Substitutions in a nanobody against a RelE/ParE family toxin

The nanobody studied here covers a patch of beta strands and adjoining loops on a Bacteroidota toxin of the RelE/ParE family, part of a type II toxin-antitoxin system. The patch offers exposed aliphatic side chains to pack against, and beside them polar and charged groups that can form hydrogen bonds. All structures and binding changes described here are computed, and none is measured in the lab.

Target sequence: MKRYTVVVSQTAERELSKLPARTVERIINVLKSLEQNPRPVSCRKLKGYKNLWRFRIGDYRVIYSIDDIILLVDVREAGHRKDIYNKL

Starting nanobody sequence: QVQLQESGGGLVQAGGSLRLSCAASGRTDDIIIMGWFRQAPGKEREFVAAIVLESGNTKYVDSVKGRFTISRDNSKNTVYLEMNSLKPEDTAVYYCGAIDSGYLQSNLLESVAYWGQGTQVTVSS

Residues are numbered sequentially along each chain, without an antibody numbering scheme. In the starting model, the binder's CDR1 and CDR2 loops cover the target's hydrophobic V7, I69, I70 and L72, while the CDR3 backbone hydrogen bonds to the target's S65, D74 and R76. Each variant is made from the best design so far, called the template, and is compared with it.

S101D puts a carboxylate on a CDR3 position where serine rests against the target's S9. The predicted effect on binding is a reduction. The variant has no reliable docked arrangement, so its contacts are unknown, but aspartate may be too large here or be repelled by the target's nearby D74.

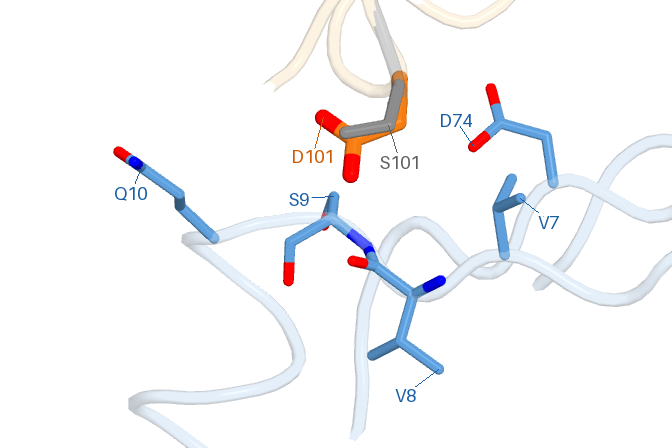
S101D is laid onto the template's pose near target S9, Q10 and D74, with the old side chain gray, the new one orange and target residues blue. Only one of the repeated predictions is pictured each time, with dashes for its possible hydrogen bonds; the text goes by what most predictions agree on, which may be fewer bonds.

The binder is altered by S55L, at a CDR2 serine that only grazes the target's T5 and I70. Its predicted grip loosens. The complex is too uncertain to show why, though a nearby hydrophobic residue is evidently no guarantee that leucine will help.

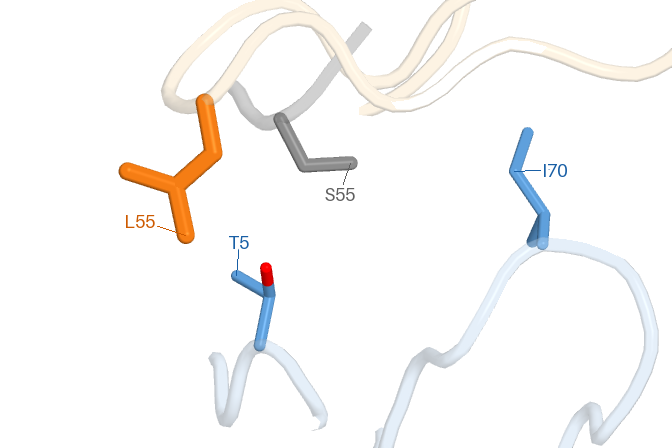
S55L is shown beside target T5 and I70.

L104I changes a CDR3 leucine that lies against the target's S65 and D74 and hydrogen bonds through its backbone to both and to R76. Computed affinity turns out lower. No dependable pose emerges. Isoleucine branches closer to the backbone than leucine, and its shape may fit less well.

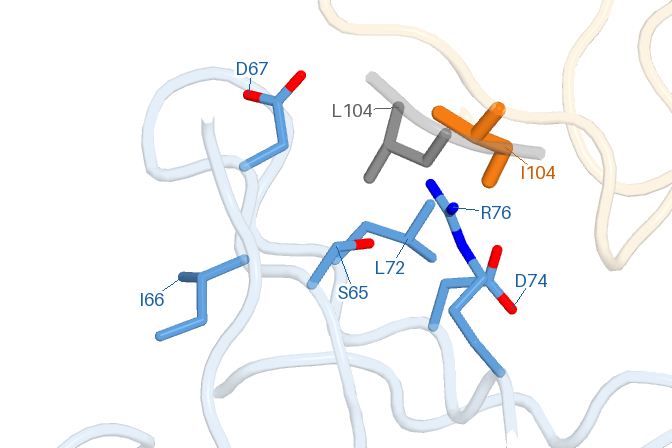
L104I is shown with target S65, L72, D74 and R76.

S101R replaces the serine touching the target's S9 with a long, positive side chain. This variant shows poorer predicted binding, and its placement is unresolved. Since both charges fare badly at this position, size is a more likely obstacle than the sign of the charge.

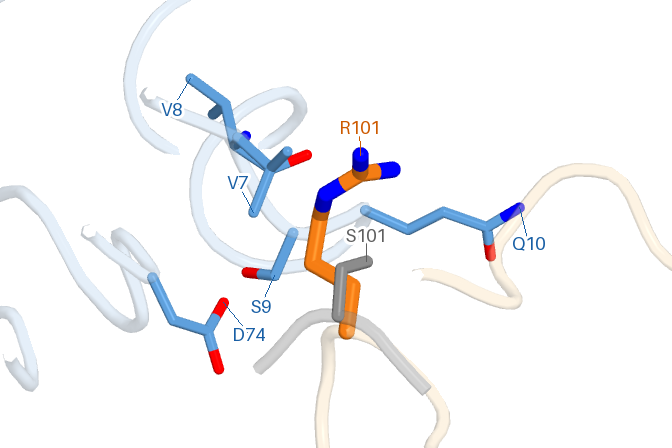
S101R is laid onto the template's pose near target S9, Q10 and D74.

S101L offers the target's S9 a hydrophobic neighbour in place of the same serine. Under this substitution, modelled affinity moves downward. The new contacts cannot be trusted, but a loss with an uncharged side chain also suggests limited room.

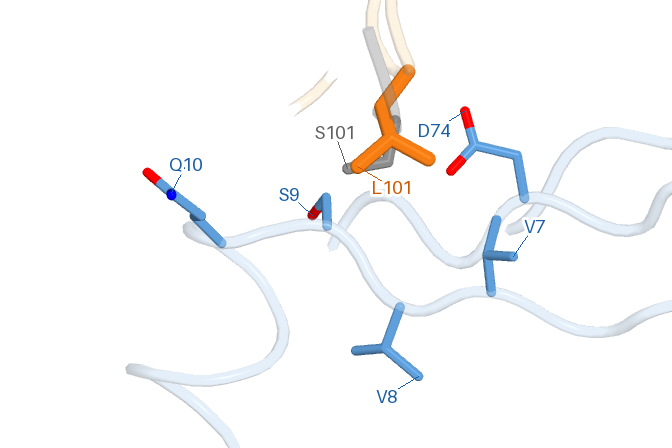
S101L is shown with target V7, V8, S9 and D74.

I32Y puts an aromatic ring in CDR1, where isoleucine sits against the target's V7 and L72. If it is made, binding is predicted to be poorer. The variant cannot be placed with confidence. A compact aliphatic group plausibly matches these two side chains better than a long ring with a polar tip.

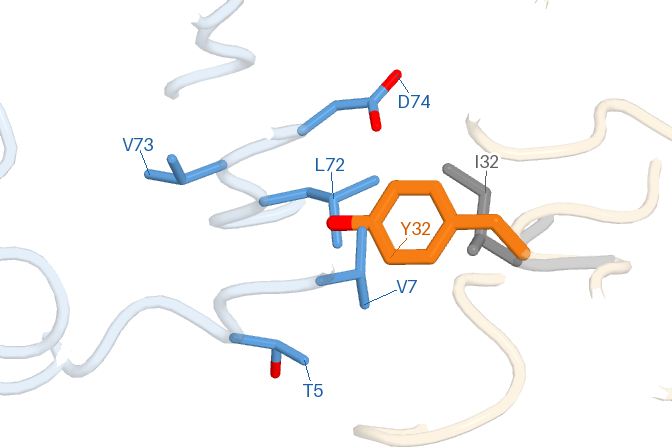
I32Y is laid onto the template's pose near target V7 and L72.

Y103K changes a CDR3 tyrosine whose backbone hydrogen bonds to the target's D74. The predicted effect on binding is a large improvement, and this variant becomes the template. Lysine keeps the same backbone bond, so direct contacts do not explain the gain. Its positive charge may complement D74, or losing the ring may let the loop settle.

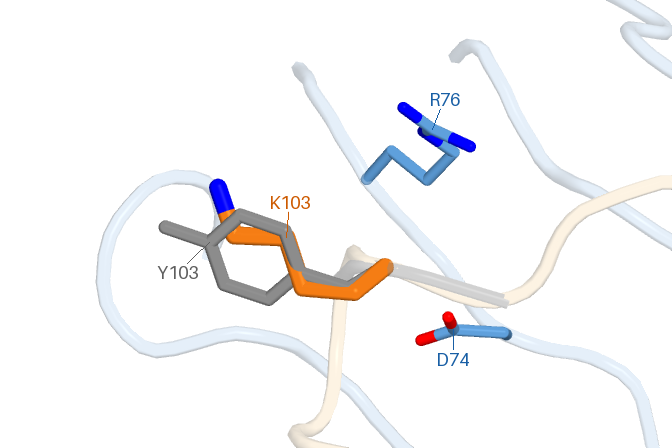
Y103K is shown beside target D74 and R76.

S101A removes the hydroxyl from the serine that meets the target's S9. The variant shows better computed binding, so the template now carries Y103K+S101A. Alanine still touches S9. It probably suits a tight space, and it avoids the cost of taking water away from a hydroxyl that has no bonding partner on the target.

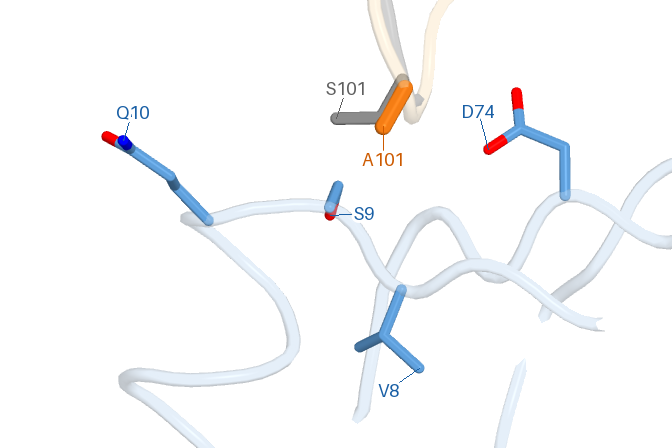
S101A is shown with target V8, S9, Q10 and D74.

L104I is now made on this template, where leucine contacts the target's S65 and D74 and its backbone bonds to D74 and R76. Predicted affinity turns out much lower. Isoleucine keeps those bonds and the D74 contact but trades S65 for the target's L72, while the binder's I33 loses its own contact with L72. The changed shape may disturb the packing around it.

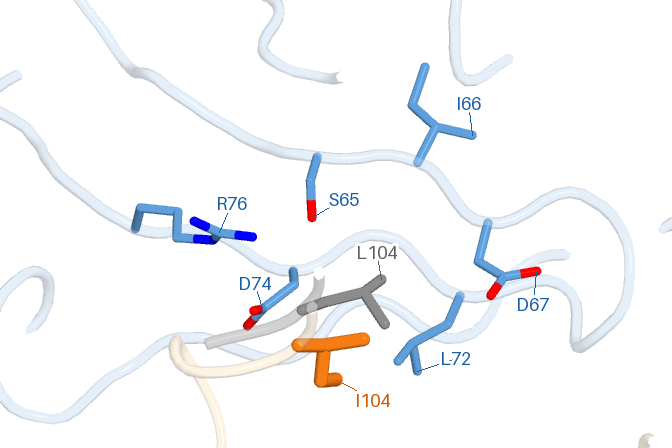
L104I is shown among target S65, D67, L72, D74 and R76.

L104V shortens that same leucine, which lies against the target's S65 and D74. This variant shows better predicted binding, and L104V joins the template. Valine touches the target's L72 and D74 and keeps the backbone bonds to D74 and R76, while the binder's I33 leaves the target's I70 and L72. These contacts closely resemble those with isoleucine and do not explain the opposite result. Perhaps a branch near the backbone fits only without isoleucine's extra carbon.

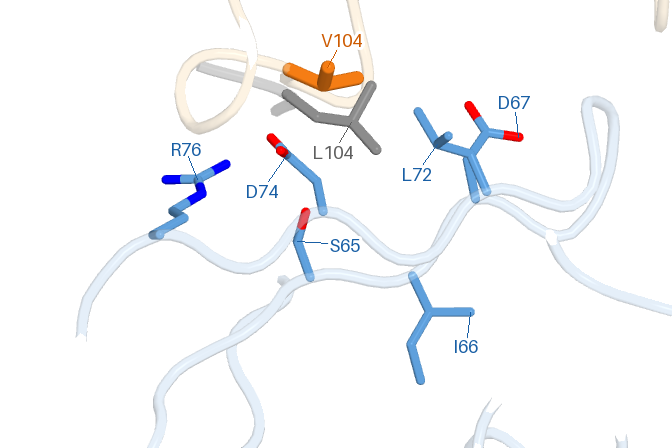
L104V is shown among target S65, L72, D74 and R76.

G102R adds a side chain to the CDR3 glycine whose backbone bonds to the target's D74. Under this substitution, computed affinity moves sharply downward, and no credible pose remains. Although arginine could in principle pair with D74, the loop probably needs glycine's small size or backbone freedom.

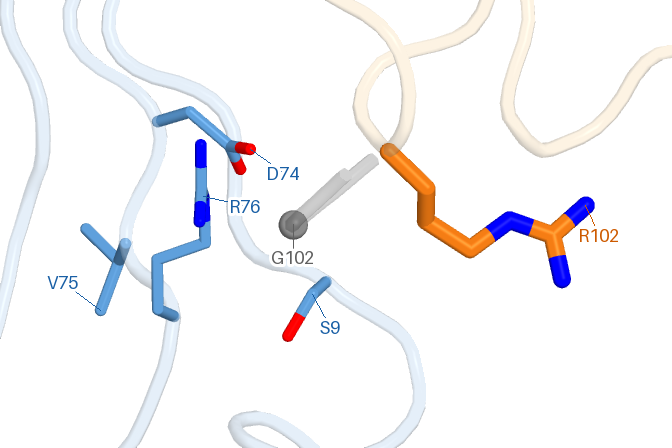
G102R is shown with target S9, D74, V75 and R76.

V104Y enlarges the valine that touches the target's L72 and D74 and bonds through its backbone to D74 and R76. If it is made, binding is expected to be much poorer. Tyrosine keeps the L72 and D74 contacts and reaches the target's D67 with a hydrogen bond, and the binder's D30 gains one to the target's Q10. However, the backbone at 104 now bonds to S65 in place of R76. The ring may push the loop out of position at a cost that the added bonds cannot repay.

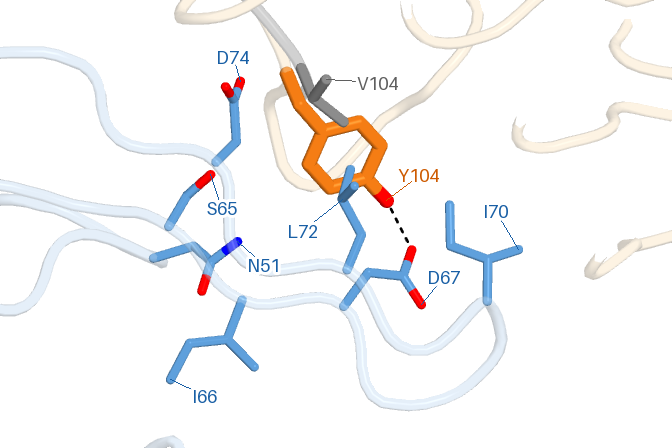
V104Y is shown among target S65, D67, L72 and D74.

E54K reverses the charge of a CDR2 glutamate resting on the target's T5. The predicted effect on binding is about neutral, and the template keeps glutamate. Lysine also rests on T5, while the binder's D30 loses contact with the target's Q10. Threonine is uncharged, which may be why either charge serves.

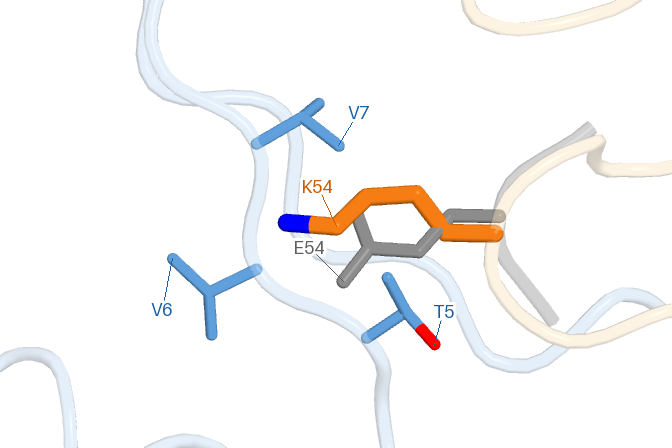
E54K is shown beside target T5, V6 and V7.

The binder is altered by Q105S, shortening a CDR3 glutamine that just brushes the target's R76. Its modelled grip loosens. Serine has equally little contact with R76, so the interface offers no clear explanation. Glutamine may help support the loop's shape.

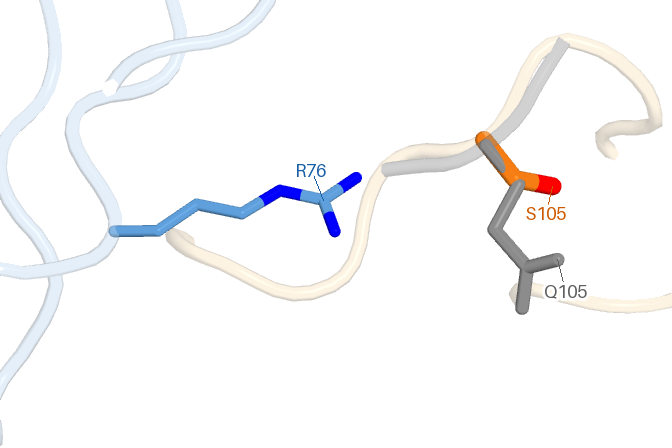
Q105S is shown beside target R76.

A101T enlarges an alanine that, in the current template, only skims the target's V7, V8, S9 and D74. Predicted affinity turns out lower. Threonine nevertheless presses against V7, V8 and S9, the binder's D30 bonds to the target's Q10, and the binder's I33 returns to the target's I70 and L72. The added contacts do not account for the loss, but it fits a preference for very small residues here.

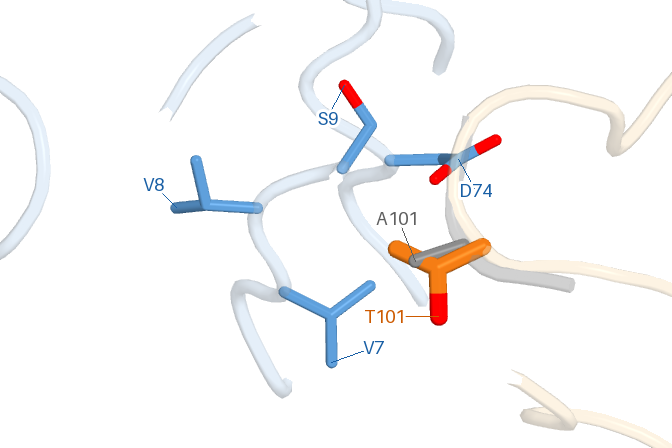
A101T is shown with target V7, V8, S9 and D74.

V104W puts an indole ring in place of the valine that meets the target's L72 and D74. The variant shows far poorer predicted binding and has no trustworthy pose. As with tyrosine, the ring is probably too bulky for the loop to keep its seat.

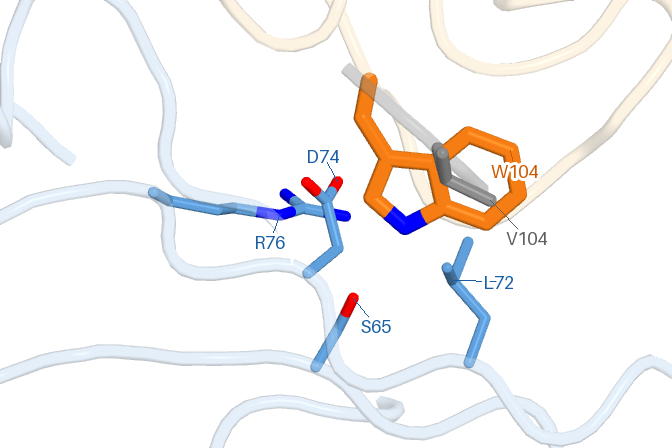
V104W is laid onto the template's pose near target S65, L72, D74 and R76.

The best design overall is S101A+Y103K+L104V, with every substitution in CDR3. It is predicted to bind far better than the starting nanobody, and its interface is modelled with confidence.

Final sequence: QVQLQESGGGLVQAGGSLRLSCAASGRTDDIIIMGWFRQAPGKEREFVAAIVLESGNTKYVDSVKGRFTISRDNSKNTVYLEMNSLKPEDTAVYYCGAIDAGKVQSNLLESVAYWGQGTQVTVSS

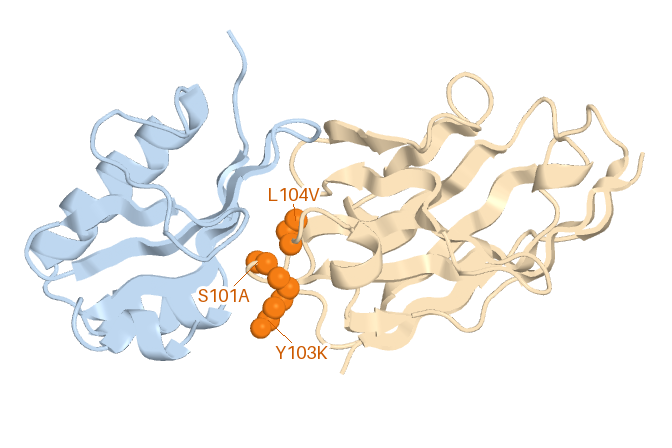
The whole final complex is shown with the target pale blue, the binder pale orange and the side chains that differ from the start as orange spheres.

The predictions favor a binder whose CDR3 backbone lies close to the target, with positions 102 to 104 hydrogen bonding to the target's D74 and position 104 also to R76. The preferred side chains are alanine at 101, glycine at 102, lysine over tyrosine at 103, a compact valine at 104 against the target's L72, and glutamine over serine at 105. Around this core, the binder's aliphatic I32 covers the target's V7, its V52 and N57 hold the target's I70, and its K59 meets the target's I69. The binder's D30 and E54 touch the target's Q10 and T5 respectively, and position 54 accepts either charge.

The predictions disfavor residues larger than serine at 101, arginine at 102, isoleucine or large aromatic rings at 104, tyrosine at 32 and leucine at 55. On this surface, they favor side chains that leave room for the backbone hydrogen bonds over bulkier ones that reach for extra contacts.